A tryptophan, with its broad two-ring side chain, stands out among the helices of this site on a bacterial winged helix-turn-helix transcriptional regulator. The binder is a nanobody, numbered sequentially along its chain, and every replacement is made in it. All structures and outcomes here are unverified predictions from a model, not measurements.

Target: MATAQRIEKAFDALGDPTRRAVFRRVRRGNRSVREIADGMKVSRPAVSQHLKVLKSAGLVLVQVDGARRLYGIDPNGIETLKEWLDGFWDTTLEAFKRAAEQEQARSEN

Starting nanobody: DVQLVESGGGLVQAGGSLGLSCAASGTFSFFDAIGWYRQAPGKQREMVATSTGTGRLYYADSAKGRFTISRDNAKNTVYLQMNSLKPEDTAVYYCNYMKLDLRKGLQAYWGQGTQVTVSS

Predicted starting complex, target first:
């Protein structure tokens, strides 16, 4: 799977505010659907569906611990996404700086 | 779509400190950047500091060592602590939120601005 396709799936998966809230709860540690849903205004089946989308996007992993399924961060998927975004922001913010500097130089001439 | 409300501006003496805050109506995400820009009279708007959703911080050279950007994700609020202020820091300070959307591209949202005036 090309890196661009992986990035697109991650964007799609994290485009939903509720799914982002689910993802933030997974970041706190390895947790079951019940533990993730505790205190959320959405049902356990809805949380389970959000976790399925996050897993398909390479953002979470599931580990079976006896009879329990525990969801945690997929470190490889997260690192790939982070590296891509850091590169994007490096370029974008430098472009904003260069545009401002070019406008300043023109005004002084 | 995203509304930004700055606060904390005002008049301060040179060498003093001032803290700015910006409350956002939306939830911060891994794909976003939020930060501070400023514009002095007769000058172009320039970046002061930006905090990305991946956790990286960017500062203009003029801000390094004096200004600190920070976030409170629970409150959807970004802060700019400004120390050792100089008269050349006088400007309108704008909160900026940049949302990266694969279909729409980079979308920028701006607050109304808050005046910071540093007297000598």
């Amino acid at each position: 799977m090309a890196t661009a396709q992986r990035i697109e799936k991650a964007f799609d998966a994290l485009g939903d505010p509720t799914r982002r809230a689910v993802f933030r709860r997974v970041r706190r540690g390895n947790r079951s659907v019940r533990e993730i849903a505790d205190g959320m205004k959405v049902s356990r089946p809805a949380v389970s569906q959000h976790l399925k989308v996050l897993k398909s996007a390479g953002l979470v992993l599931v580990q079976v611990d006896g009879a329990r399924r525990l969801y945690g961060i997929d470190p490889n998927g997260i690192e790939t996404l982070k590296e891509w975004l850091d590169g994007f922001w490096d370029t974008t913010l430098e472009a904003f700086k260069r545009a401002a500097e070019q406008e300043q130089a023109r005004s002084e001439n | 779509d995203v509304q930004l409300v700055e606060s904390g501006g005002g008049l301060v003496q040179a060498g003093g400190s001032l803290g700015l805050s910006c409350a956002a109506s939306g939830t911060f995400s891994f794909f976003d950047a939020i930060g501070w820009y400023r514009q002095a009279p007769g000058k172009q708007r320039e970046m002061v500091a930006t905090s990305t959703g991946t956790g990286r911080l960017y500062y203009a050279d003029s801000a390094k060592g004096r200004f600190t950007i920070s976030r409170d994700n629970a409150k959807n609020t970004v802060y700019l602590q400004m120390n050792s202020l100089k008269p050349e820091d006088t400007a309108v300070y704008y909160c900026n939120y940049m949302k990266l959307d694969l279909r729409k591209g980079l979308q920028a949202y701006w607050g109304q601005g808050t005046q910071v005036t540093v007297s000598s």

Round 1. What happens with phenylalanine 31 to methionine in CDR1, threonine 52 to tryptophan in CDR2 and leucine 100 to valine in CDR3?

Result: Predicted affinity falls, so the starting design stays. Met31 loses the target's Leu81, and the shorter Val100 loses Trp84. Trp52 touches more of the target, but the binder's Tyr58 gives up its hydrogen bond to Asp90. Any of these could be responsible.

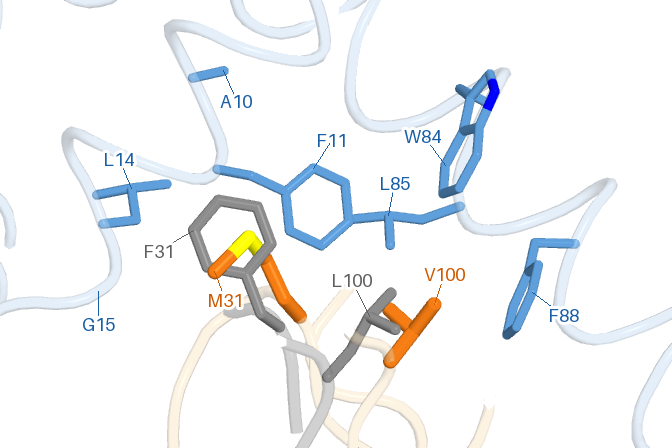
Phenylalanine 31 to methionine and leucine 100 to valine near target Phe11, Leu14 and Trp84, with old side chains gray, new ones orange and target residues blue. Only one of the repeated predictions is pictured each time, with dashes for its possible hydrogen bonds; the description keeps to bonds found in a majority of the models.

Round 2. What about threonine 52 to phenylalanine by itself?

Result: The variant underperforms in silico and is dropped. The ring keeps threonine's contact with target Trp89 and adds Leu93, but the binder's Thr50 loses Leu93 and Tyr58 again loses its bond to Asp90. A bulky residue here probably crowds its neighbors.

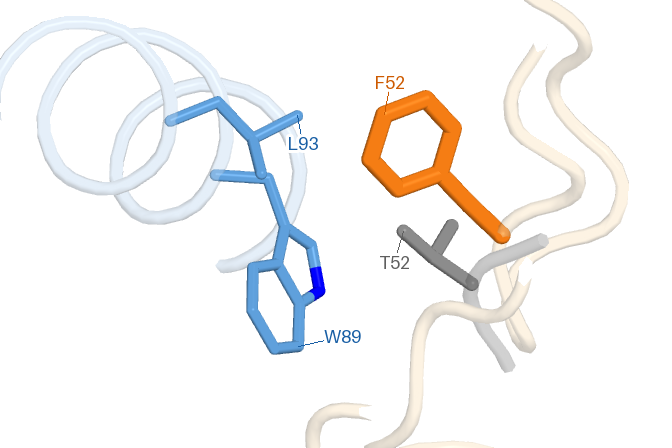
Threonine 52 to phenylalanine beside target Trp89 and Leu93.

Round 3. How does leucine 102 to asparagine, in CDR3, fare?

Result: Predicted affinity is essentially unchanged, and leucine stays. Both side chains rest against target Phe11. Since a polar amide does as well, leucine seems to gain little from being hydrophobic here.

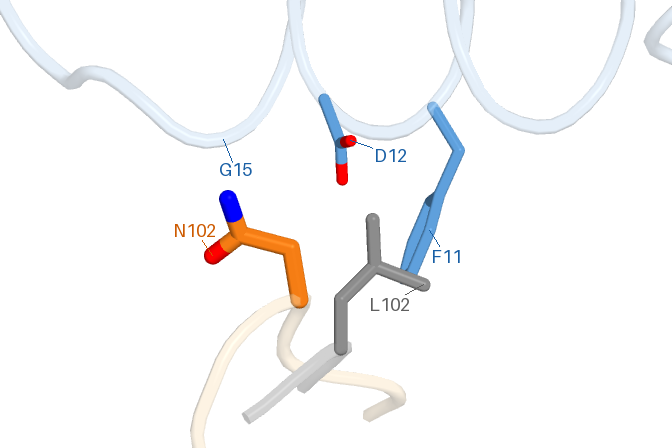
Leucine 102 to asparagine near target Phe11 and Asp12, with the old binder overlaid on the new pose.

Round 4. What comes of phenylalanine 30 to methionine in CDR1, with threonine 50 to glutamate and arginine 56 to asparagine in CDR2?

Result: The combination is computed to be neutral and is not kept. Met30 still meets target Leu81, Lys82 and Leu85, and Glu50 still meets Leu93. Asn56 trades a salt bridge with target Asp90 for a hydrogen bond to Asp86, while the binder's framework gains contacts with Lys97 and Gln104. Gains and losses may cancel.

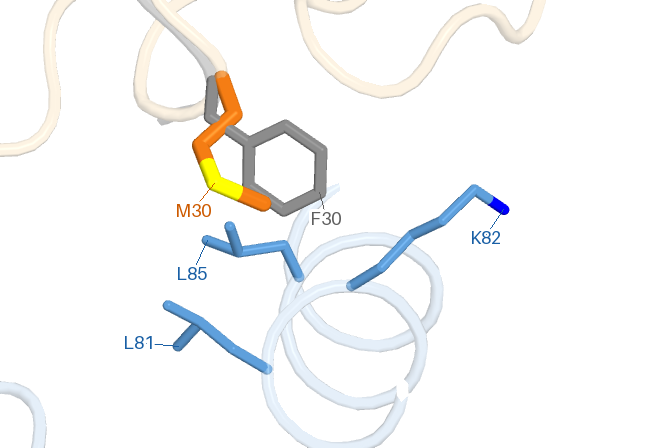
Phenylalanine 30 to methionine near target Leu81, Lys82 and Leu85, with the old binder overlaid on the new pose.

Round 5. Does leucine 100 to methionine make a difference?

Result: Predicted affinity holds steady, so leucine remains. The flexible methionine keeps target Phe11 and Phe88 but lets go of Trp84, apparently at little cost.

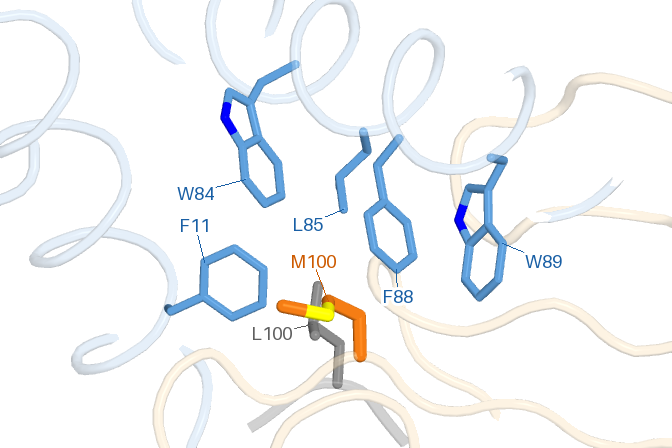
Leucine 100 to methionine among target Phe11, Trp84 and Phe88.

Round 6. And phenylalanine 31 to tryptophan with leucine 100 to isoleucine?

Result: The pair performs about like the starting design in silico and is set aside. Trp31 adds target Ala10 to the hydrophobic patch that phenylalanine covered, while Ile100 exchanges Trp84 for Trp89. Both positions appear to tolerate some variety among nonpolar side chains.

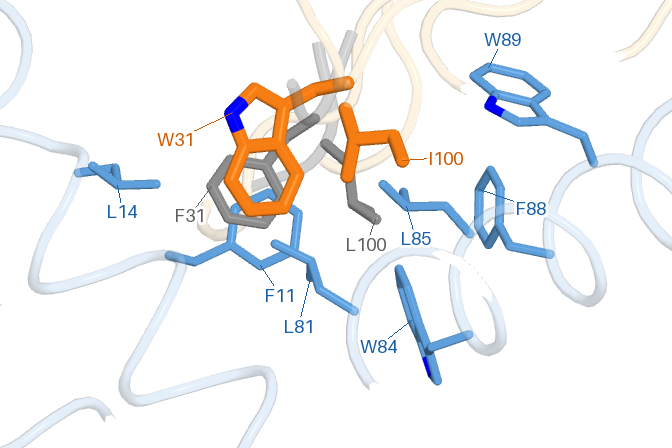
Phenylalanine 31 to tryptophan and leucine 100 to isoleucine near target Phe11, Leu14, Trp84 and Trp89.

Round 7. What follows from methionine 98 to leucine and leucine 100 to phenylalanine, both in CDR3?

Result: Predicted affinity rises, making this the best design so far. Leu98 keeps methionine's contacts with target Trp89 and Phe96. Phe100 retains Phe11, Trp84 and Phe88 and also reaches Trp89. A ring plausibly fills this aromatic cluster better, though the two replacements are not tested separately.

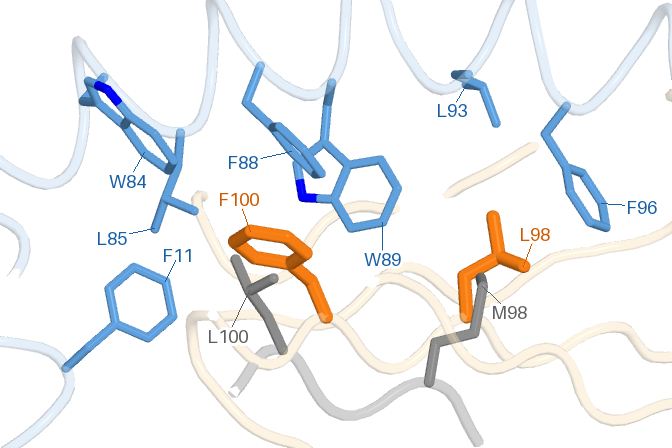
Methionine 98 to leucine and leucine 100 to phenylalanine among target Phe11, Trp84, Phe88, Trp89 and Phe96.

Round 8. How does the design respond to asparagine 96 to tryptophan, at the base of CDR3?

Result: The replacement is computed to be unfavorable and is discarded. Tryptophan keeps target Phe96 and adds Leu93, but the binder's Tyr37 loses that same phenylalanine, and its Arg45 and Trp110 lose target Ala100. The large ring may push the framework away.

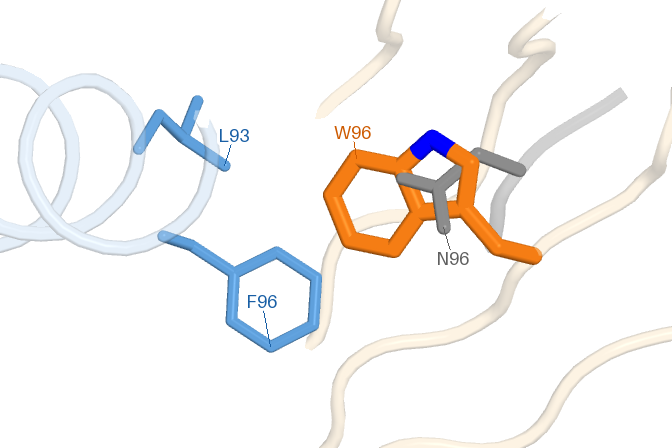
Asparagine 96 to tryptophan beside target Leu93 and Phe96.

Round 9. What about phenylalanine 28 to leucine in CDR1, arginine 56 to lysine and leucine 102 to phenylalanine?

Result: The trio outperforms the best design so far in silico and takes its place. Position 28 has no lasting target contact in either form, and Lys56 preserves the salt bridge to target Asp90. Phe102 extends leucine's contacts with target Glu8 and Phe11 to Ile7 and Trp84. That wider packing is a likely contributor, though this round cannot isolate it.

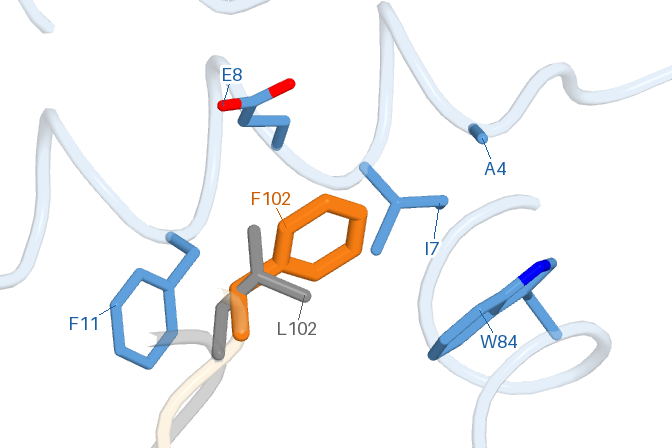
Leucine 102 to phenylalanine near target Ile7, Glu8, Phe11 and Trp84.

Round 10. What do serine 29 to leucine and phenylalanine 30 to isoleucine do in CDR1?

Result: Predicted affinity increases, and both are carried forward. Leu29 lies against target Arg20, perhaps along its hydrocarbon stem, where serine had no stable contact. Ile30 only grazes target Leu14, Leu81 and Leu85, whereas phenylalanine sat firmly against the last two. Contacts alone do not show why isoleucine would help.

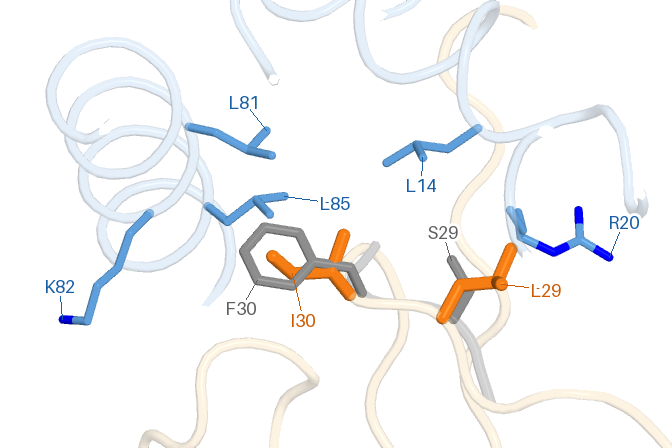
Serine 29 to leucine and phenylalanine 30 to isoleucine near target Arg20, Leu81 and Leu85.

Round 11. How does leucine 98 to tyrosine compare?

Result: It is expected to enhance affinity and joins the best design so far. Tyrosine meets the same target residues, Trp89 and Phe96, but its flat ring may fit these aromatic partners better. Elsewhere, the binder's Gln44 and Tyr58 gain hydrogen bonds to target Gln104 and Asp86, while some framework contacts disappear.

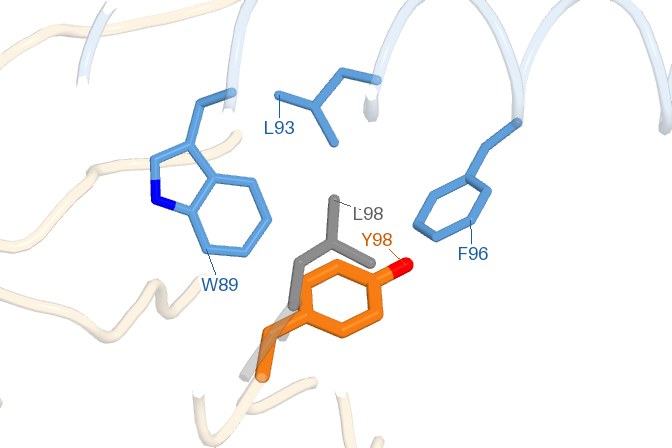
Leucine 98 to tyrosine beside target Trp89 and Phe96.

Round 12. What happens with tyrosine 98 to arginine and leucine 106 to serine, both in CDR3?

Result: Predicted affinity decreases, and neither is kept. Arg98 still touches target Trp89 and Phe96 but brings a charge onto a nonpolar surface. The small, polar Ser106 keeps target Phe88 and Trp89 but loses Phe96. Either could weaken the hydrophobic packing.

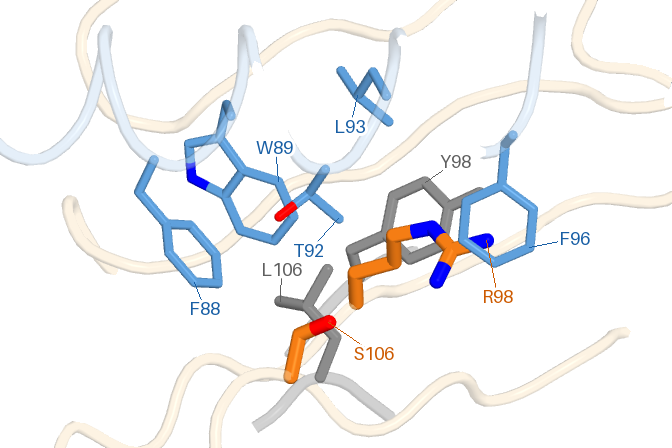
Tyrosine 98 to arginine and leucine 106 to serine near target Phe88, Trp89 and Phe96.

Round 13. What about threonine 50 to phenylalanine with phenylalanine 100 to arginine?

Result: The variant underperforms badly in silico and is abandoned. The model cannot place it reliably, so its contacts are unknown. Arginine would put a charge among target Phe11, Trp84 and Phe88, and Phe50 might crowd target Leu93, but both explanations are conjecture.

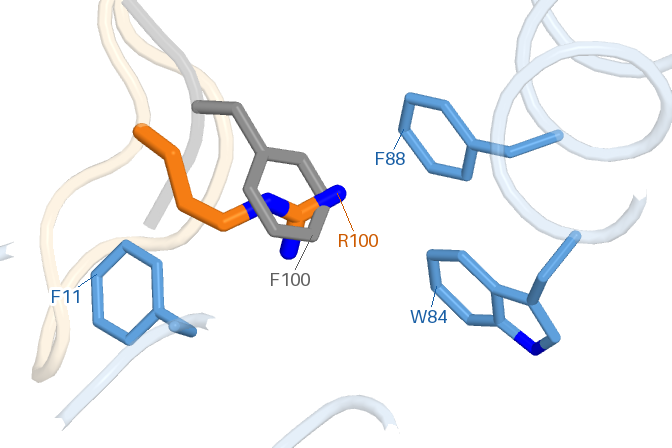
Phenylalanine 100 to arginine near target Phe11, Trp84 and Phe88, with the variant overlaid on the earlier design's pose.

Round 14. Where do tyrosine 98 to leucine and phenylalanine 102 to leucine lead?

Result: Predicted affinity falls, so both rings stay. Leu98 retains target Trp89 and Phe96, but Leu102 loses Ile7 and Trp84, and the binder's CDR1 slips from Ala10 and Leu81. This agrees with the earlier gains when these rings were introduced.

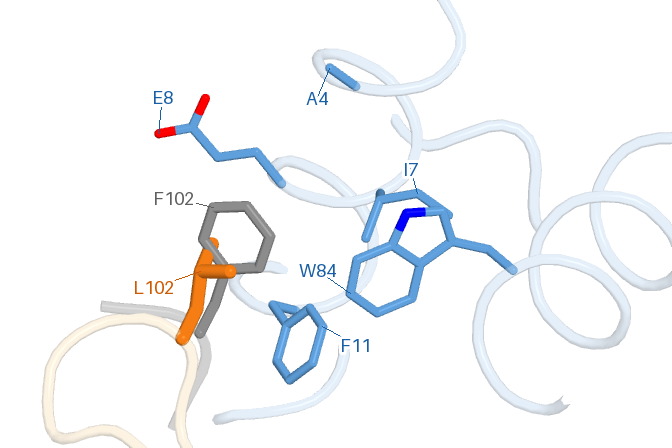
Phenylalanine 102 to leucine near target Ile7, Phe11 and Trp84.

Round 15. What of threonine 52 to alanine, phenylalanine 102 to leucine and arginine 103 to glycine?

Result: Together they are expected to reduce affinity and are left out. Ala52 still touches target Trp89, while Leu102 again loses Ile7 and Trp84. Glycine removes the salt bridges that the binder's Arg103 makes in CDR3 with target Glu8 and Asp12. Their separate value cannot be read from this combination.

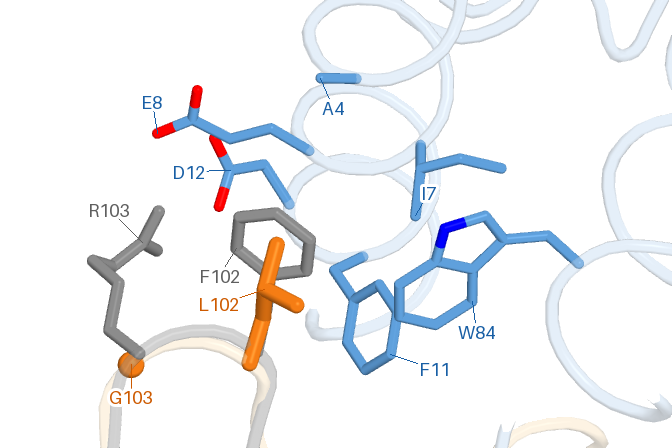
Phenylalanine 102 to leucine and arginine 103 to glycine near target Ile7, Glu8, Asp12 and Trp84.

Round 16. What does phenylalanine 102 to leucine do alone?

Result: Predicted affinity decreases, and phenylalanine stays. Leucine touches target Glu8, Phe11 and Trp84 but misses Ile7, and the binder's Asp101 loses Phe11. This isolates a benefit of Phe102, probably from its longer reach and broader face, and could account for the losses in the previous two rounds.

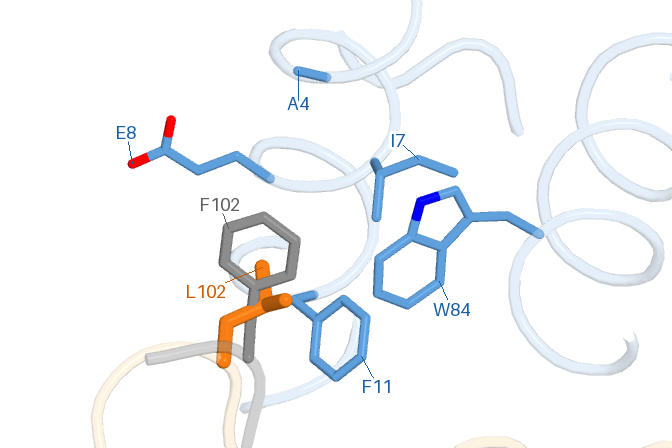
Phenylalanine 102 to leucine beside target Ile7, Glu8, Phe11 and Trp84.

Round 17. How does tyrosine 58 to arginine, in CDR2, fare?

Result: It is computed to be strongly unfavorable and is not adopted. Arginine forms salt bridges with target Asp90 and Glu94. However, it gives up tyrosine's packing against Trp89 and Leu93 and its hydrogen bond to the Asp86 backbone. Exposed charge pairs seem a poor substitute for a ring that both packs and hydrogen-bonds.

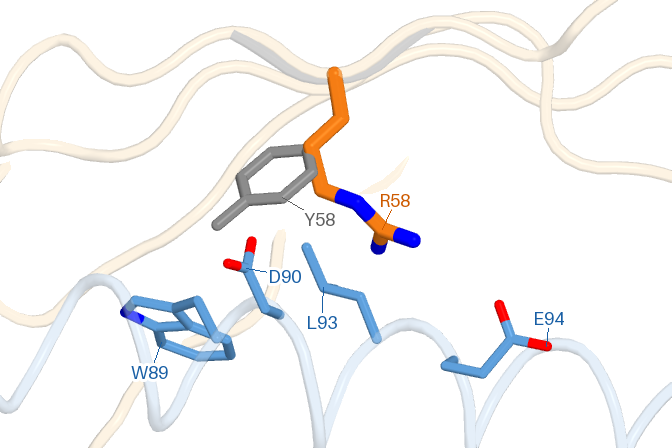
Tyrosine 58 to arginine near target Trp89, Asp90, Leu93 and Glu94, with the old binder overlaid on the new pose.

Round 18. What comes of isoleucine 30 to phenylalanine with phenylalanine 102 to leucine?

Result: Predicted affinity falls sharply, and the pair is dropped. Leu102 misses target Ile7 as before. Phe30 adds target Lys82 and Leu85 to isoleucine's contact with Leu81, yet the binder's Phe31 loses Ala10 and Leu81. The decline exceeds that of Leu102 alone, suggesting that Phe30 adds harm, perhaps by disturbing its neighbor.

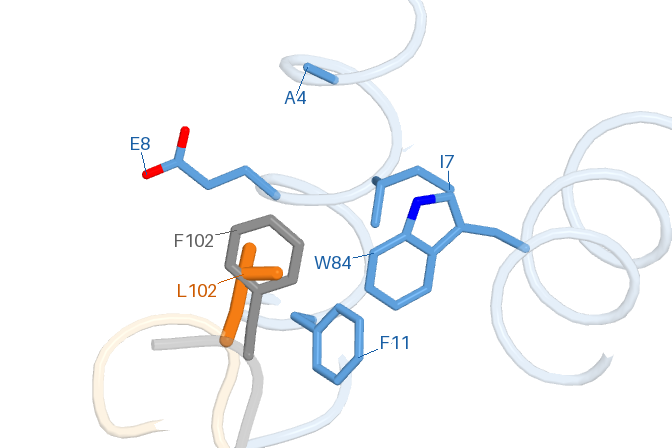
Phenylalanine 102 to leucine near target Ile7, Glu8 and Phe11.

Round 19. And isoleucine 30 to leucine with phenylalanine 102 to leucine?

Result: This pair underperforms by a wide margin in silico and is not retained. Leu102 again misses target Ile7. Leu30 adds target Leu85, while the binder's Phe31 loses Ala10. Leucine and isoleucine are the same size, so isoleucine's branching near the backbone may matter for loop shape, though the contacts explain little of so large a drop.

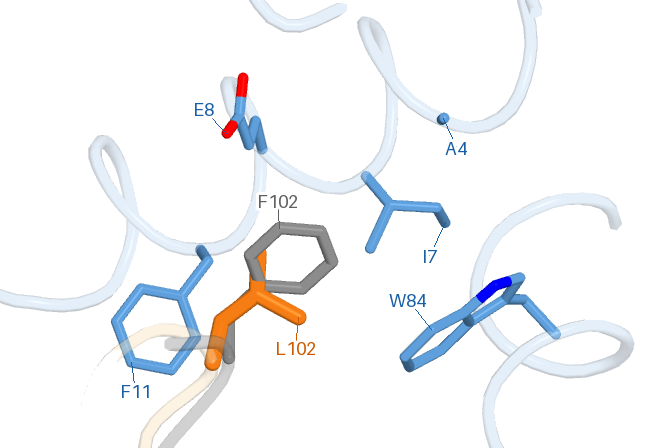
Phenylalanine 102 to leucine beside target Ile7, Phe11 and Trp84.

The best design overall comes from round 11, with predicted affinity far above the start and a confidently modelled interface. It carries Leu28, Leu29, Ile30, Lys56, Tyr98, Phe100 and Phe102.

Final nanobody: DVQLVESGGGLVQAGGSLGLSCAASGTLLIFDAIGWYRQAPGKQREMVATSTGTGKLYYADSAKGRFTISRDNAKNTVYLQMNSLKPEDTAVYYCNYYKFDFRKGLQAYWGQGTQVTVSS

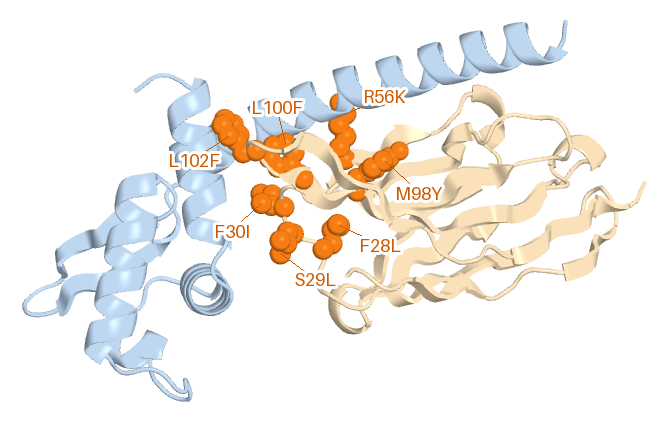
The final complex, with the target pale blue, the binder pale orange and side chains that differ from the start as orange spheres.

What does this target want from a binder? The predictions favor aromatic side chains in CDR3: Tyr98 against target Trp89 and Phe96, Phe100 among Phe11, Trp84 and Phe88, and Phe102 reaching Ile7. In CDR2 they favor Tyr58, which packs against target Trp89 and Leu93 and hydrogen-bonds to Asp86 and Asp90. In CDR1 they favor Ile30 beside a large hydrophobic residue at 31, with Leu29 a possible help against target Arg20. The binder's Lys56 and Arg103 pair with acidic target residues, although neither is shown to be essential.

The predictions disfavor bulky rings at binder positions 52 and 96, where new contacts come at the expense of existing ones. They also disfavor arginine at 58 and, less certainly because other replacements accompany it, at 98 and 100.